An exposed β-strand edge beside a helix poses a double chemical problem. A binder must satisfy the strand's backbone hydrogen bonds while fitting its side chains against a neighbouring surface that mixes hydrophobic, polar and charged groups. Here that site belongs to an Asp23/Gls24 family envelope stress response protein from Bacillota, and the binder is a nanobody. All structures and outcomes below are computed predictions, plausible but untested by experiment.

Target sequence: MTIKYVNNLGKVTIDDSLITNIAVASVMQSYGVVGLASQSAKDGIYELLGVNNMQKGVQVRRLDNGTISINISLFLKYGVRIPVVCQNIIENVKYNVEKSLKVRVAEVNIFVQGINK

Starting nanobody: DVQLVESGGGLVQPGGSLRLSCAASGFTFSLESMGWFRQAPGKEREFIGAIIIKLHVIFYAVSEWGRFTISRDNSKNTLYLQMNSLRPEDTAVYYCAASHGLGDSDEEDFEYWGQGTLVTVSS

Computed backbone of the complex, before any changes:
């Protein structure tokens, strides 16, 4: 999925992989995060993603109004205050994506698929 | 002044599925969190998972809960629990809970509780 803009310098193309990579970096820098997760095809259970597959834990979708929605599946450390940690993740992801790219993030949705030490 | 009513419980065979509903009514505008708990006979009440409505966060107590999925219909103030691959050990009374504050996994975080709906998984 590619987001495109036209400006006074010409056509600008933004690849979904850029959005996803910024989101992954923002998540992994956040306090309390163990890692990103996806659902295993084998048994349907969510698993931590390895460093080469972390992008699979992030899904980007375009909304009708030209903004984007970002879905993130992750594991958190045992003992953290989940609402507080997730609010910080949402703020960091939204800020970093909007700052680095000329896109507007309408929502960041977080699915804490498990708690791990 | 929030009322929660669970429905969808019943008898199901092992391996089956059920979808529980929790309808919220009353002063629902300022609800911040809704969640699911369960209590099996002779056991303490157990947290399953919750949603933090305005933050768009869904979280679950343990990763093996991948058989259970929480969702919410914003237009109807209804929380759902989809339960798949049910086992006899899932037999319990399932409770919906809600709060105007940020709920985590603790019972004390939740101000309002439904009466519960019984789920029986018979072998």

Numbering runs sequentially along each chain rather than by an antibody scheme. The binder's H56, I58 and Y60, in and just after CDR2, pair backbone to backbone with target strand residues I110 and V112, while CDR3 meets target R81, I82 and P83. Each step makes one substitution in the baseline, the best design so far.

## Step 1: H56Q

Binder H56, in CDR2, rests against target N109 and hydrogen-bonds to it. With glutamine here, the binder is predicted to be a far weaker hit than the baseline. No reliable bound arrangement emerges, which suggests that the ability to hydrogen-bond is not enough by itself.

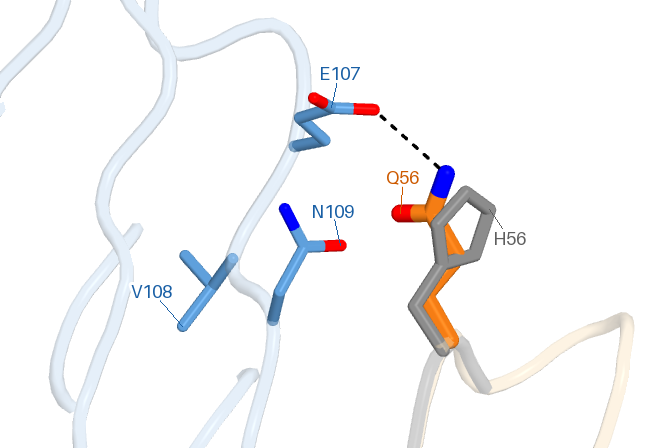
H56Q beside target E107, V108 and N109, with the old side chain gray, the new one orange and target residues blue. Each close-up shows one of several predicted models, with close polar atoms joined by dashes; the text counts only contacts that most of the models share.

## Step 2: V57L

Binder V57, in CDR2, touches C86 on the target helix and I110 on the target strand. Relative to the baseline, V57L is expected to bind far worse. Its contacts cannot be assigned with confidence, but leucine's extra carbon and different branching may crowd the space between helix and strand.

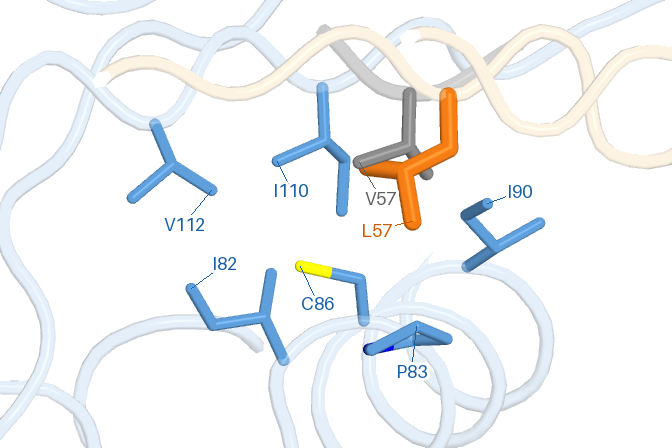
V57L among target I82, P83, C86, I90, I110 and V112.

## Step 3: H56W

Tryptophan replaces the binder histidine that lies against target N109. The substitution sharply reduces predicted affinity. The model finds no dependable placement for this variant; indole retains a ring NH, but may be too bulky to use it as histidine does.

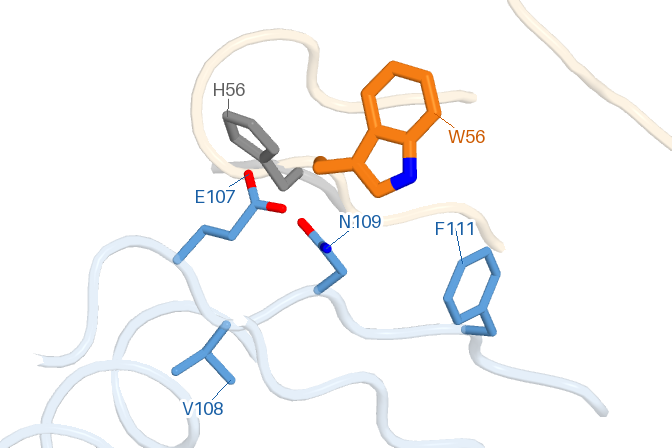
H56W near target E107, V108, N109 and F111.

## Step 4: D104S

Binder D104, in CDR3, lies against target R81, I82 and P83, forming a salt bridge with R81 and a hydrogen bond to the I82 backbone. Changing it to serine leaves predicted affinity about the same, and the baseline keeps aspartate.

Serine makes no lasting contact. Elsewhere, binder L55 now touches target P83, binder Y60 touches target Q113, and binder G66 gains a backbone hydrogen bond to target Q39. These gains may offset the loss.

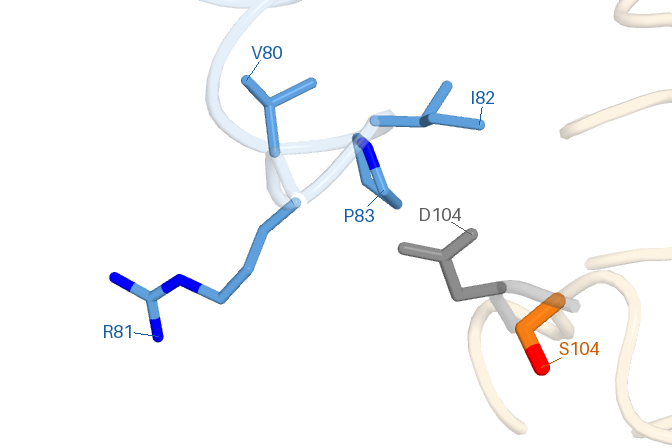
D104S beside target V80, R81, I82 and P83.

## Step 5: D104K

Lysine reverses the charge of binder D104, the partner of target R81. Set against the baseline, the variant's modelled binding is far inferior. Its position on the target is uncertain, and repulsion between lysine and that arginine is a plausible cause.

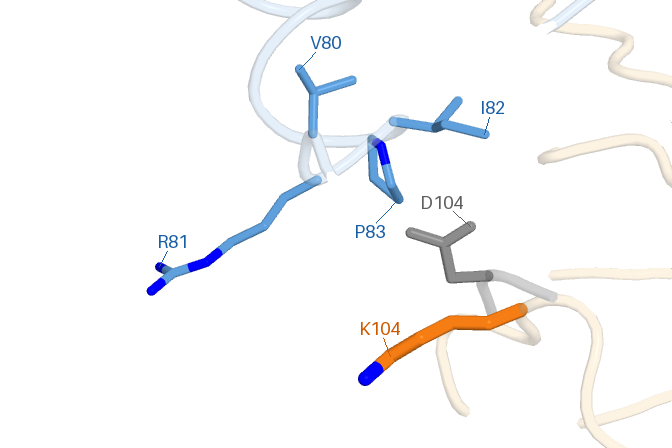
D104K beside target V80, R81, I82 and P83.

## Step 6: V57S

Serine puts a small polar group where binder V57 meets target C86 and I110. Following V57S, predicted binding is greatly reduced, and no convincing complex forms. Serine probably gives up hydrophobic contact; together with the leucine result, this suggests that both shape and nonpolar character matter.

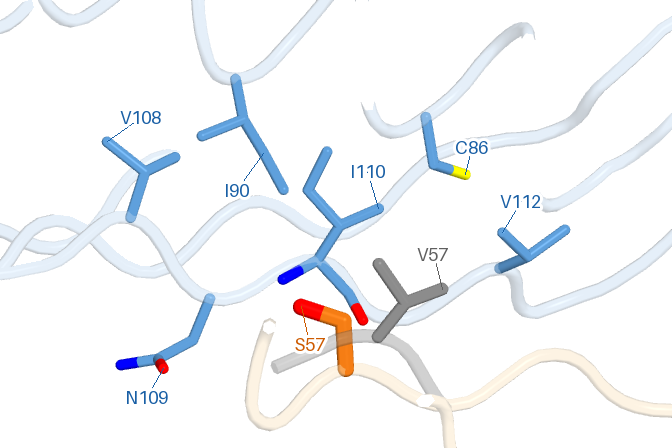
V57S laid onto the baseline's pose, near target C86, I90, I110 and V112.

## Step 7: H56I

Isoleucine, a branched residue common in strands, replaces binder H56 opposite target N109. This binder is computed to be a far weaker hit than the baseline. The model cannot place it reliably, perhaps because a hydrocarbon side chain offers the target's amide no hydrogen bond.

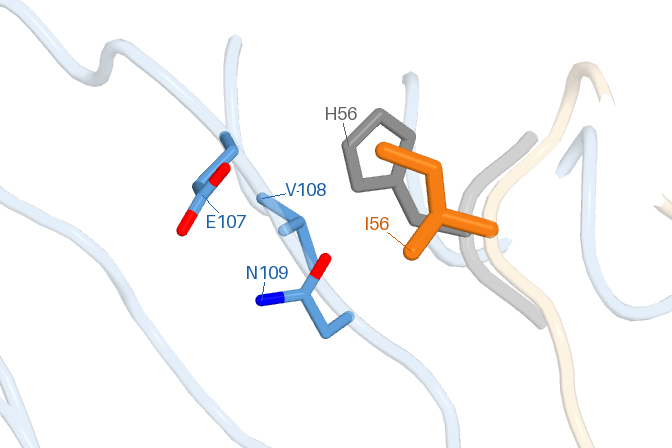
H56I near target E107, V108 and N109.

## Step 8: H56Y

Tyrosine offers a different polar ring where binder H56 contacts target N109. Relative to the baseline, H56Y is predicted to bind far worse. The bound geometry stays unresolved, but as with tryptophan, an aromatic ring alone seems unable to stand in for histidine.

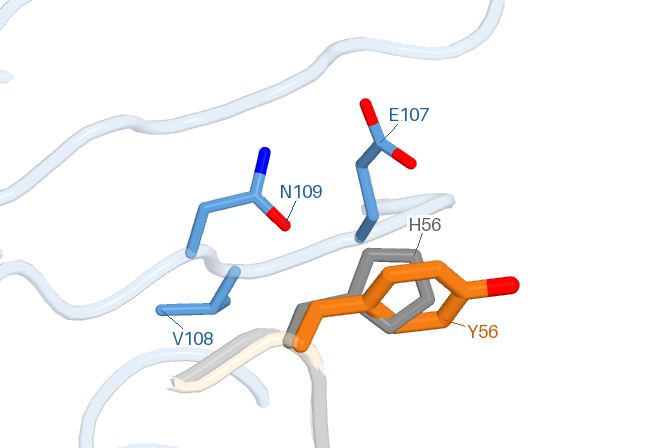
H56Y near target E107, V108 and N109.

## Step 9: I52N

Binder I52, in CDR2, leans on the ring of target P83. Substituting asparagine reduces predicted affinity. The new side chain only grazes the proline, probably because a polar amide suits that nonpolar ring poorly. New contacts from binder L55 to target P83 and binder W65 to target F75 apparently do not compensate.

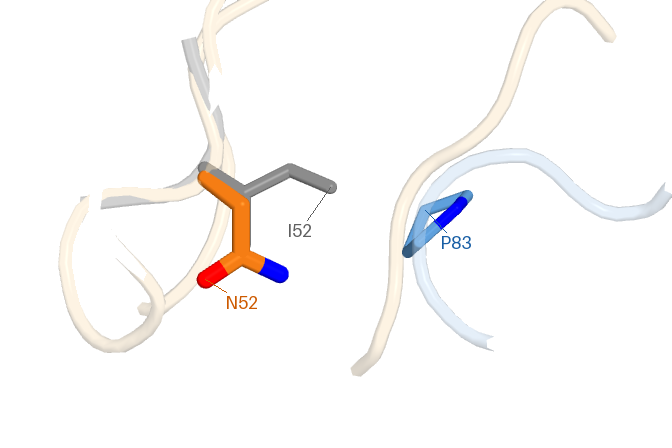
I52N beside target P83.

## Step 10: F59Q

Binder F59, in CDR2, sits against target I82 and V112. Changing it to glutamine greatly decreases computed affinity. No trustworthy complex results, and the likely reason is that a flexible amide cannot cover two hydrophobic side chains as a phenyl ring does.

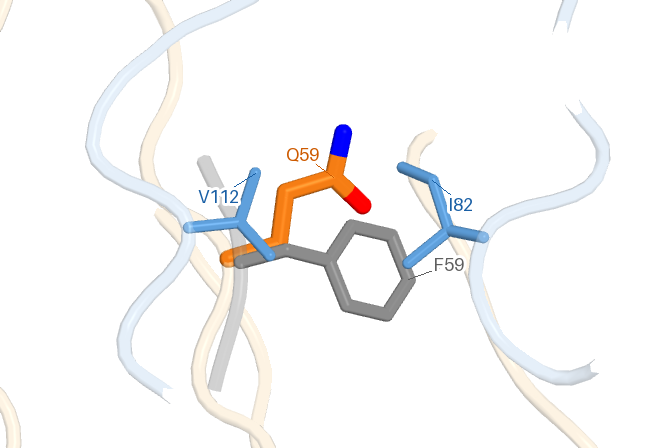
F59Q beside target I82 and V112.

## Step 11: H56D

Aspartate brings a negative charge to the place where binder H56 hydrogen-bonds to target N109. Compared with the baseline, its predicted binding is far inferior. Its contacts are unknown, although repulsion from nearby target E107 could add to the cost of losing histidine.

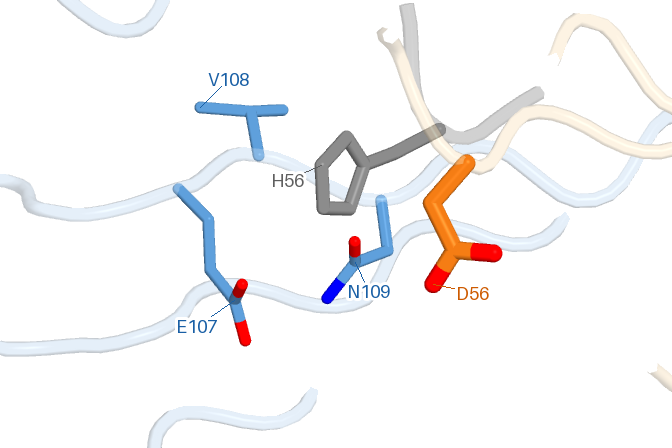
H56D laid onto the baseline's pose, near target E107, V108 and N109.

## Step 12: H56L

Leucine roughly matches the size of binder H56, which touches target N109, but is nonpolar. Following H56L, modelled binding falls steeply. The variant has no well-defined docking, and as with isoleucine, hydrophobic bulk seems a poor match for this polar patch.

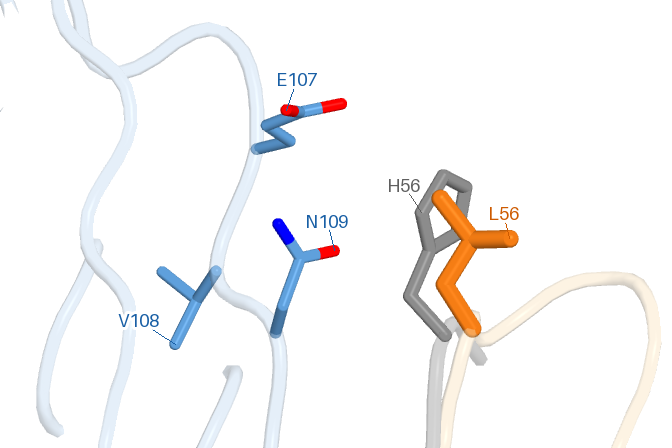
H56L near target E107, V108 and N109.

## Step 13: H56R

Arginine, long and positively charged, replaces binder H56 against target N109. This binder is predicted to be a far stronger hit than the baseline, until now the starting design, and becomes the new baseline.

Binder R56 keeps the packing and hydrogen bond with target N109 and the backbone pairing with target I110. It also reaches target E107 and forms a salt bridge, while binder L55 gains contact with target P83. Arginine probably succeeds because it preserves histidine's interactions and adds a complementary charge, which none of the other replacements supplies.

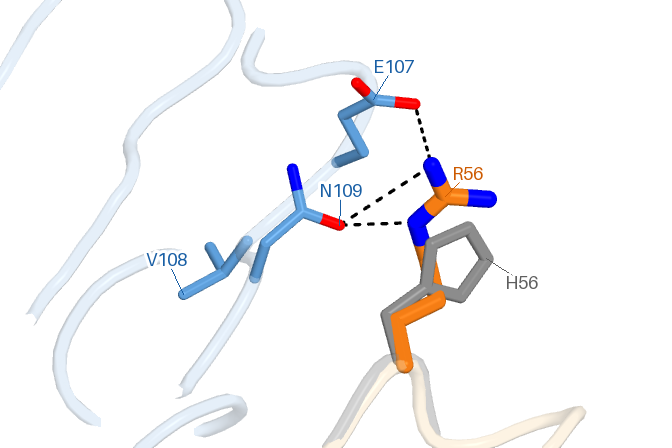
H56R near target E107, V108 and N109.

## Step 14: I52W

In the baseline carrying H56R, tryptophan replaces binder I52 against target P83. The substitution sharply reduces predicted affinity. The model no longer settles on a credible complex, suggesting that the large, rigid indole does not fit beside the start of the target helix.

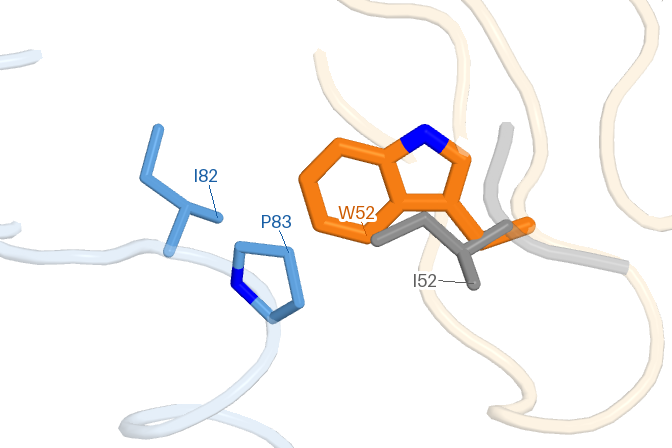
I52W beside target I82 and P83.

## Step 15: I58M

Binder I58 pairs its backbone with target I110 and V112 and rests its side chain on target F111. The change to methionine decreases predicted affinity.

All of those contacts persist, though binder D104 loses its salt bridge with target R81. The local contacts do not explain the decline; possibly the β-branched isoleucine holds the strand in shape better than flexible methionine.

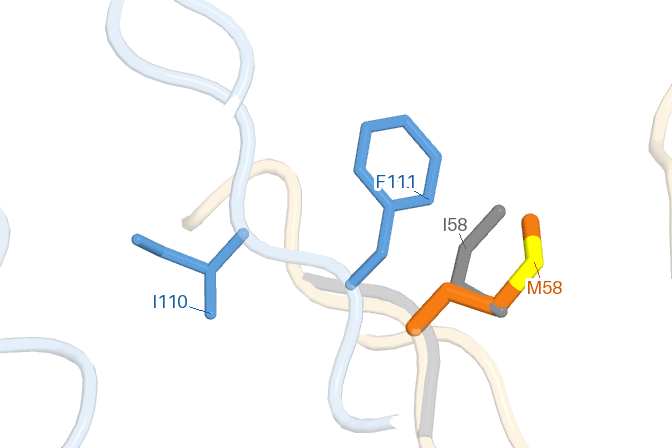
I58M beside target I110 and F111.

## Step 16: D104S

Serine is now tried alongside R56. In this baseline, binder D104 forms a salt bridge with target R81, touches target I82 and hydrogen-bonds to its backbone. The variant's computed binding is inferior to the baseline's.

Serine again holds no stable contact, and this time nothing is gained elsewhere. That may explain the difference from step 4: a substitution's cost can depend on the rest of the binder.

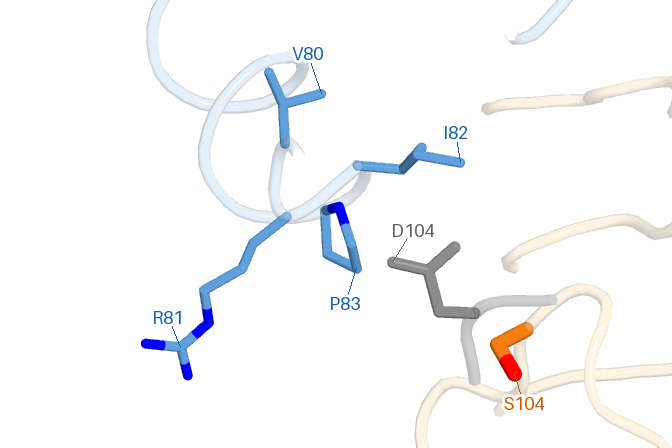
D104S near target V80, R81, I82 and P83.

## Step 17: D104T

Threonine offers a hydroxyl and a methyl where binder D104 engages target R81 and I82. Following D104T, predicted binding is reduced. Like serine, threonine fails to keep hold of the target, so a small neutral alcohol seems unable to replace the carboxylate.

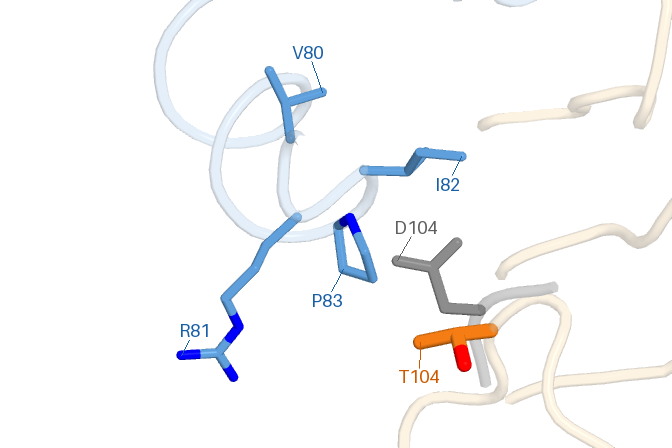
D104T near target V80, R81, I82 and P83.

## Step 18: I52L

Leucine keeps the size and nonpolar character of binder I52, which touches target P83, but moves the branch point outward. This binder is predicted to be a stronger hit than the baseline, and I52L is carried forward.

Binder L52 still lies against the proline, and binder L55 gains contact with target I90, suggesting a better fit along the helix. Binder D104 loses its salt bridge with target R81, so that pairing appears dispensable here.

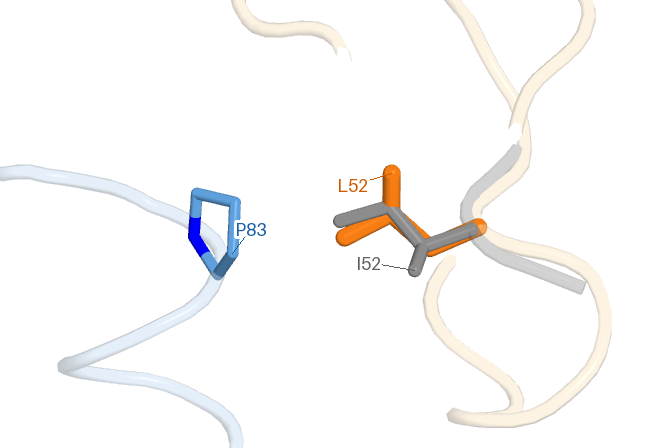
I52L beside target P83.

## Step 19: F110Y

Binder F110, in CDR3, has no consistent contact with the target, and tyrosine adds a hydroxyl to its ring. Relative to the baseline, F110Y is expected to bind about the same, so phenylalanine stays. Tyrosine does not engage the target either, which probably explains the lack of effect.

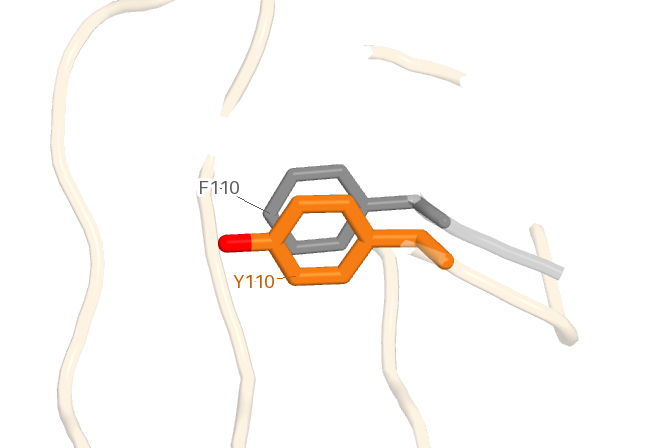
F110Y, with no target residue close enough to be drawn.

## What the predictions favor

The best design is I52L+H56R, which has a confidently modelled interface and is predicted to bind far better than the start.

Final nanobody: DVQLVESGGGLVQPGGSLRLSCAASGFTFSLESMGWFRQAPGKEREFIGAILIKLRVIFYAVSEWGRFTISRDNSKNTLYLQMNSLRPEDTAVYYCAASHGLGDSDEEDFEYWGQGTLVTVSS

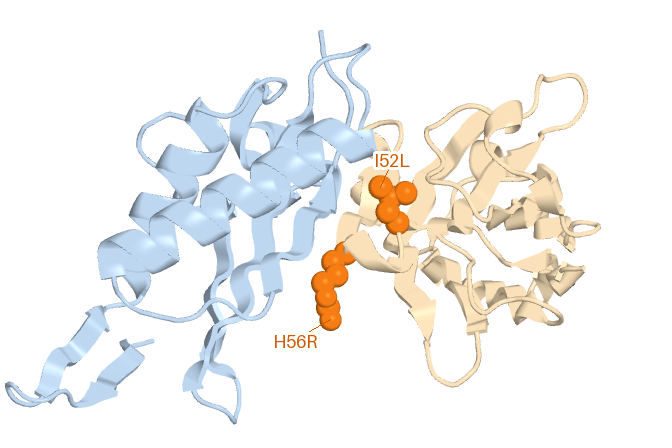
The whole final complex, with the target pale blue, the binder pale orange and the side chains changed by I52L+H56R as orange spheres.

The predictions favor a binder whose positions 56, 58 and 60 pair with the target strand at I110 and V112. Position 56 does best as arginine, which reaches both target N109 and E107. Histidine is a distant second, and the amide, acidic, aliphatic and larger aromatic replacements tried all fare far worse still.

The binder's hydrophobic positions appear sensitive to shape. Leucine is favored at 52 against target P83, valine at 57 against target C86 and I110, isoleucine at 58 against target F111, and phenylalanine at 59 against target I82 and V112. In CDR3, aspartate is favored at 104, perhaps more for its hydrogen bond to the target I82 backbone than for a salt bridge.

The predictions argue against polar side chains at binder positions 52, 57 and 59, extra bulk at 52 or 57, and methionine at 58. At 104 they disfavor lysine and, once R56 is present, serine and threonine.